Target, an antibiotic biosynthesis monooxygenase from Oxalobacteraceae: MKDLIVVATITAKEGHEVLVREALEKVVPPSRAEAGCLRYDLHIDLGNHASFVMLEAWRDEAALAEHETTPHFLELVKTVGGKADIQVLKLNQVSLG

Starting design, a 94-residue minibinder: DEEEEEEELSEEEEEELEEEFEELFAEMMEVYRKIVALSEGNEEPRREALEILRSVVRFYFETGDLRKQVRHLRRKLKELKRLYRRVKREREEQ

The site is a helical stretch of the target from A65 to V80, the loop residues G81, G82, K83 and K13, and nearby strand residues including I86 and V88. The binder covers it mainly with helices 2 and 3, setting F21, F25, Y60 and F61 against nonpolar surface while E14 and E22 pair with target lysines. Nothing is measured in a lab: every structure and effect is a computed prediction. All mutations are in the binder, and each variant is compared with the working design, the best so far.

In the variant with E to L at position 22, predicted recognition of the target is far poorer. The helix 2 glutamate lies against target K78 and forms a salt bridge with K83. With leucine, the complex cannot be modelled reliably. A negative charge between these lysines probably helps locate the binder. The starting design stays.

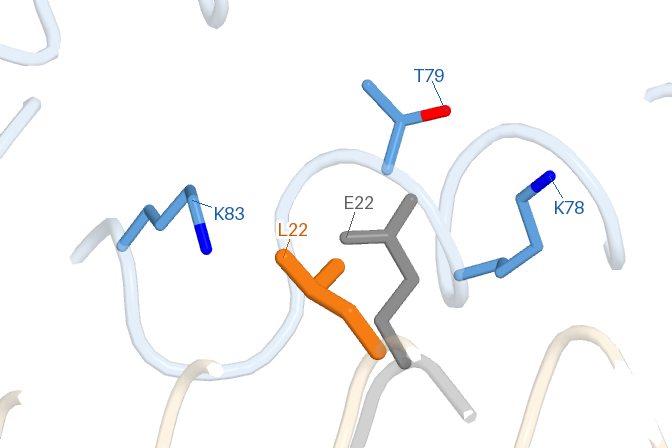
E to L at position 22 near target K78, T79 and K83, with the old side chain gray, the new one orange and target residues blue. These views use one predicted model apiece and draw its polar contacts as dashes; the text goes by what most predictions agree on, which may be fewer bonds.

F to W at position 21 with Y to F at position 60 — predicted call: far worse. W21 keeps the old ring's contacts with target V77 and G81. On helix 3, F60 keeps V77, G81 and I86 and adds V80. Elsewhere, binder F25, M29 and L53 lose target L74, K78 and T69, respectively. The fit along the target helix seems to loosen, though neither mutation can be singled out. Both are dropped.

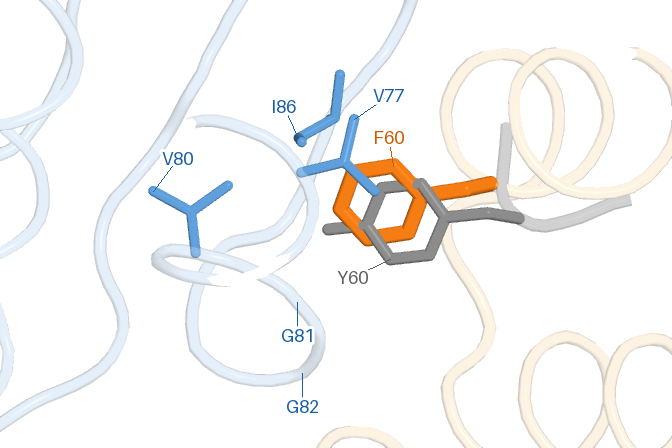
Y to F at position 60, with target V77, V80, G81, G82 and I86.

The modelled interaction suffers badly with F to V at position 21. Valine makes no lasting contact where the ring covers target V77 and G81, and the binder shifts. New salt bridges form, but binder E14, E18 and F25 lose target K13, G82 and L74, respectively. Glycine leaves the backbone exposed, and a large ring is probably needed to reach it. F21 stays.

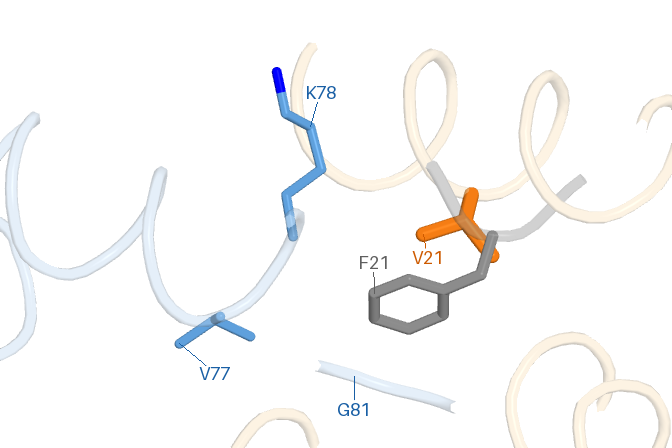
F to V at position 21, with target V77, K78 and G81.

In the modelled complex, the variant with E to Q at position 14 and V to N at position 57 binds much less favorably. Q14 gives up the salt bridge to target K13 and only grazes G82. N57 on helix 3, like the valine, just brushes the target, placing a polar amide near F73, L74 and V77. Binder Y60 gains a hydrogen bond to the target A84 backbone but loses V77. The lost charge or the misplaced amide could be responsible, and neither is kept.

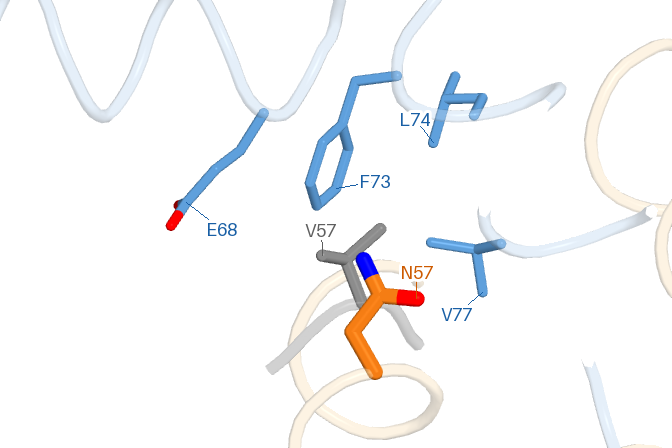
V to N at position 57, with target E68, F73, L74 and V77.

With L to Y at position 66, recognition is predicted to be far poorer. The helix 4 leucine rests on target G82. Tyrosine keeps that contact and also lies against target K13, hydrogen bonding to it. These gains do not explain the result. L66 stays.

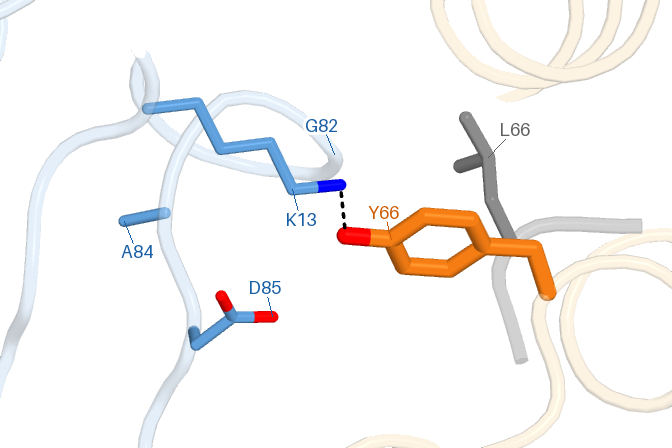
L to Y at position 66, with target K13, G82, A84 and D85.

F to W at position 21 with F to I at position 25 — predicted call: better. W21 still covers target V77 and G81, now reaches K78, and hydrogen bonds to the V77 backbone, which phenylalanine's ring cannot do. I25 keeps K78 but gives up L74 and V77. Binder E18 also gains a salt bridge to target K83. The earlier W21 variant, which retains F25, lacks the hydrogen bond, so the smaller neighbor one turn away may let the indole settle. The pair becomes the working design.

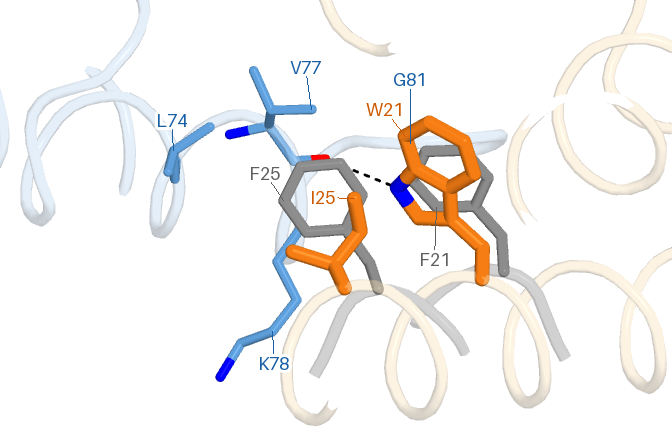
F to W at position 21 and F to I at position 25, with target L74, V77, K78 and G81.

The predicted interaction suffers greatly with E to Y at position 18 and L to M at position 50. On helix 2, Y18 hydrogen bonds to the target G82 backbone but loses K83, salt bridge included. On helix 3, M50 touches target T69 as leucine does. Binder R54 gains salt bridges, while binder E14 loses target K13 and binder L66 loses G82. The bulky ring may unsettle the loop end of the site, though it is not tested alone. Both are dropped.

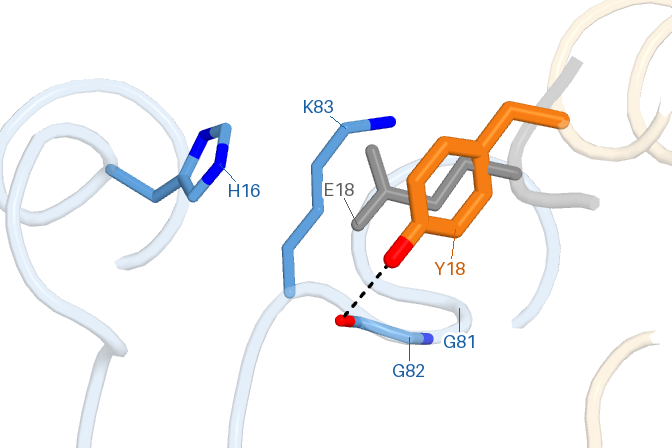
E to Y at position 18, with target H16, G81, G82 and K83.

The variant with R to Q at position 58 is computed to bind about as favorably as the working design. Neither side chain holds a stable target contact from this helix 3 position, which fits the neutral result. R58 stays.

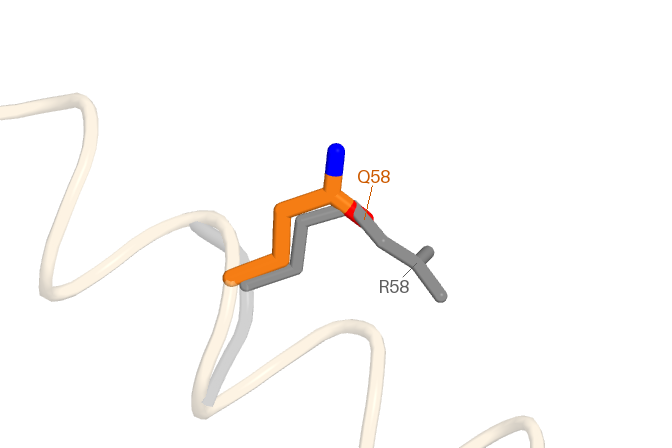
R to Q at position 58, with no target residue close enough to draw.

In the variant with L to K at position 50, predicted recognition is better. Lysine keeps the contact with target T69 and adds a salt bridge to target E66. Its hydrocarbon stem can stand in for leucine while its amine reaches the acid, the likely source of this single mutation's gain. K50 joins the working design.

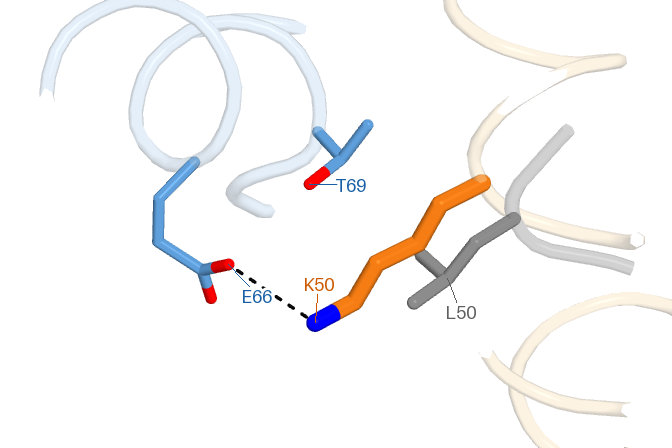
L to K at position 50, with target E66 and T69.

E to I at position 18 with L to V at position 53 — predicted call: better. I18 trades the salt bridge to target K83 for nonpolar contact with both G82 and K83. On helix 3, V53 keeps target T69 and adds L74, and binder R54 comes to rest against target E68. Compact branched side chains may seat the helices more snugly, though the credit cannot be divided. Both are carried forward.

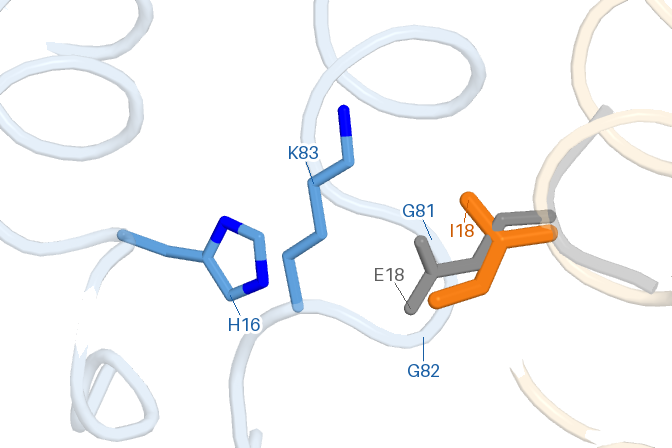
E to I at position 18, with target H16, G81, G82 and K83.

The modelled interaction suffers heavily with M to N at position 29 and K to Y at position 50. N29 on helix 2 still touches target L74, but offers it a polar group. Y50 keeps target T69 and swaps the E66 salt bridge for a hydrogen bond to the A65 backbone. Binder R54 loses target E68 and T69, and binder R58 loses a salt bridge it has by now formed with E68. Weaker charge pairing is a plausible cause, with N29 possibly contributing. Neither is kept.

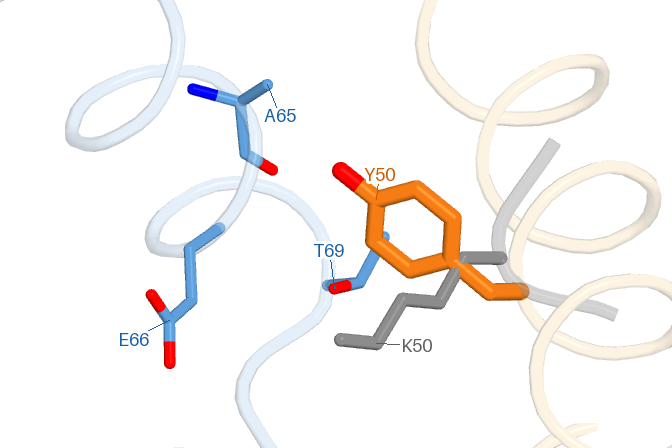
K to Y at position 50, with target A65, E66 and T69.

In the modelled complex, the variant with I to M at position 25 binds about as favorably as the working design. Methionine keeps target K78 and adds V77, and binder W21, Y32 and F61 each gain a contact. The additions bring no clear benefit, suggesting that either aliphatic side chain suffices. I25 stays.

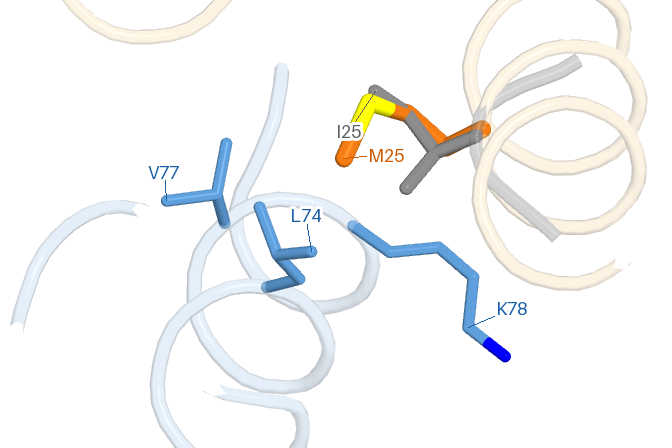
I to M at position 25, with target L74, V77 and K78.

With R to Y at position 54 and Y to R at position 60, predicted recognition is far poorer. On helix 3, Y54 keeps target A65 and E68 but loses T69, and brings no positive charge to this acidic region. R60 hydrogen bonds to the target A84 backbone but abandons V77, G81 and I86. Binder W21 also loses target K78, and binder L66 loses G82. A charged group probably suits the nonpolar patch poorly, though either mutation could matter. Both are dropped.

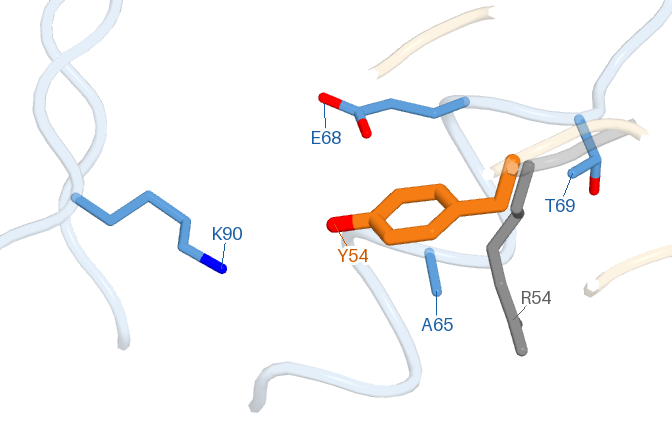
R to Y at position 54, with target A65, E68, T69 and K90.

I to K at position 25 with Y to F at position 60 — predicted call: far worse. No dependable pose emerges, so the new contacts are unknown. Lysine could repel target K78, on which I25 rests, while F60 removes the hydroxyl from the ring covering target V77, G81 and I86. Both variants containing F60 fare badly, but each has a second mutation. Neither change is kept.

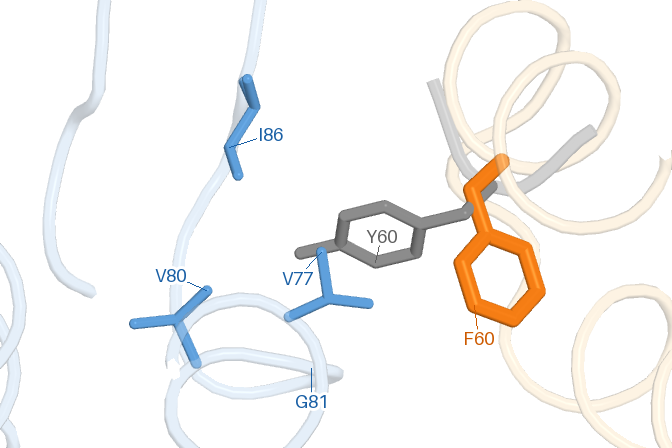
Y to F at position 60, with the variant overlaid on the earlier design's pose beside target V77, V80, G81 and I86.

The computed interaction suffers severely with I to P at position 25 and V to L at position 57. I25 contacts target K78 and V57 contacts target E68 and F73, but the variant's placement is too uncertain to say what replaces these contacts. Proline lacks a backbone amide hydrogen and may kink helix 2; the effect of leucine cannot be separated. Both are dropped.

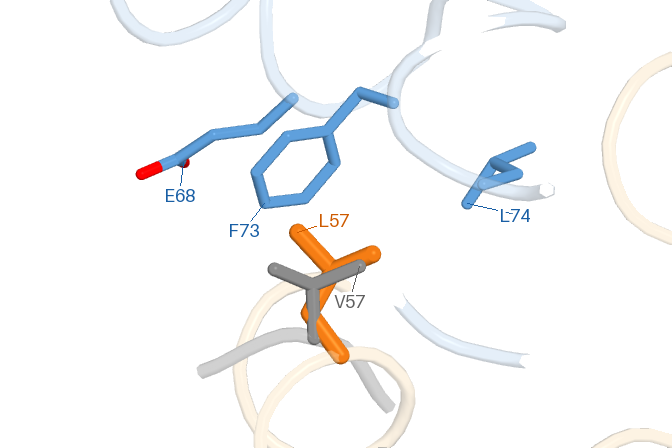
V to L at position 57, with target E68, F73 and L74.

The variant with V to I at position 57 and Y to M at position 60 is predicted to bind about as favorably as the working design. I57 keeps target E68 and F73 and adds V77, while M60 retains only V77, losing G81 and I86. Binder R58 loses both its salt bridge to target E68 and an unfavorable approach to target K90. Gains and losses may cancel, and tyrosine appears replaceable in this pairing. The working design stays.

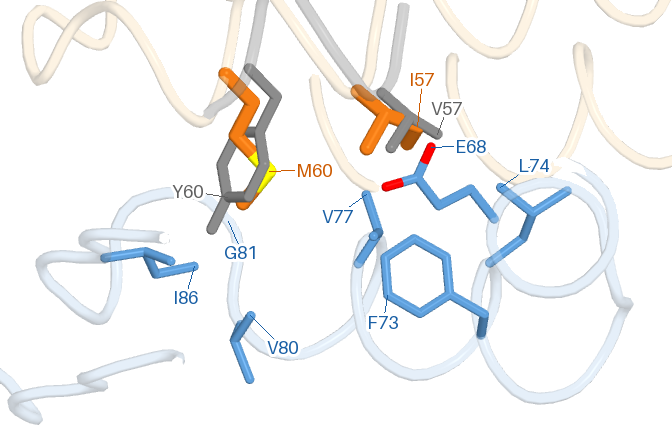
V to I at position 57 and Y to M at position 60, with target E68, F73, L74, V77, V80, G81 and I86.

In the variant with Y to V at position 32 and V to E at position 53, predicted recognition is essentially intact. On helix 2, V32 lets go of target T69. E53 keeps T69 but loses target L74. These contacts appear to contribute little, and neither mutation is adopted.

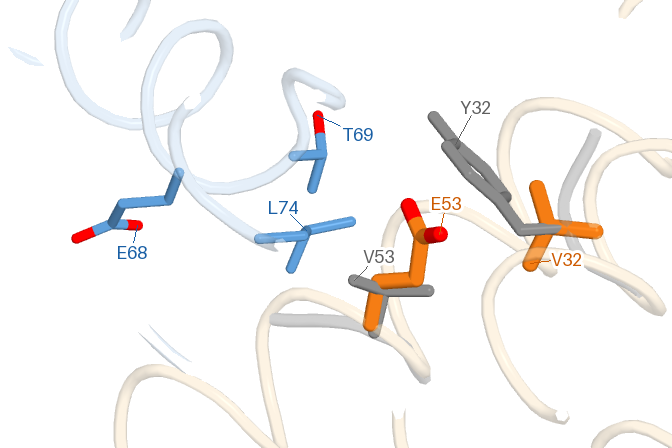
V to E at position 53 and Y to V at position 32, with target E68, T69 and L74.

The best design overall carries I18, W21, I25, K50 and V53. It is predicted to bind far better than the start, with a confidently modelled interface.

Final design: DEEEEEEELSEEEEEELIEEWEELIAEMMEVYRKIVALSEGNEEPRREAKEIVRSVVRFYFETGDLRKQVRHLRRKLKELKRLYRRVKREREEQ

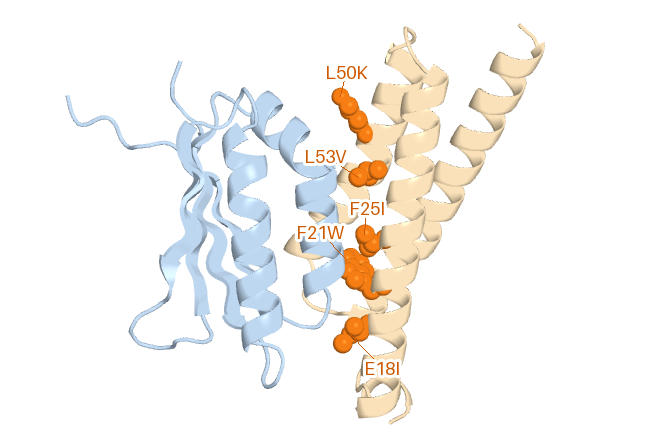
The final complex, with the target pale blue, the binder pale orange and side chains that differ from the start as orange spheres.

The predictions favor a nonpolar center on target F73, L74, V77, G81 and I86. Binder position 21 wants a large aromatic, preferably tryptophan paired with isoleucine or methionine at 25. Positions 57 and 60 do well with valine and tyrosine, or isoleucine and methionine. Binder F61 covers target F73, I86 and V88, though it is never varied. The target loop at G82 and K83 suits aliphatic residues, I18 and L66 on the binder.

Around that center, the predictions favor complementary charges: binder E22 for target K83, binder K50 for target E66 and, less certainly, binder E14 for target K13. Binder positions 32, 53 and 58 look tolerant. The clearest things to avoid are leucine at 22, valine at 21 and tyrosine at 66. Tyrosine at 18, 50 or 54, lysine or proline at 25, asparagine at 29 or 57, and phenylalanine or arginine at 60 are suspect, but appear only alongside other mutations. An extra contact or hydrogen bond is no guarantee of better predicted binding.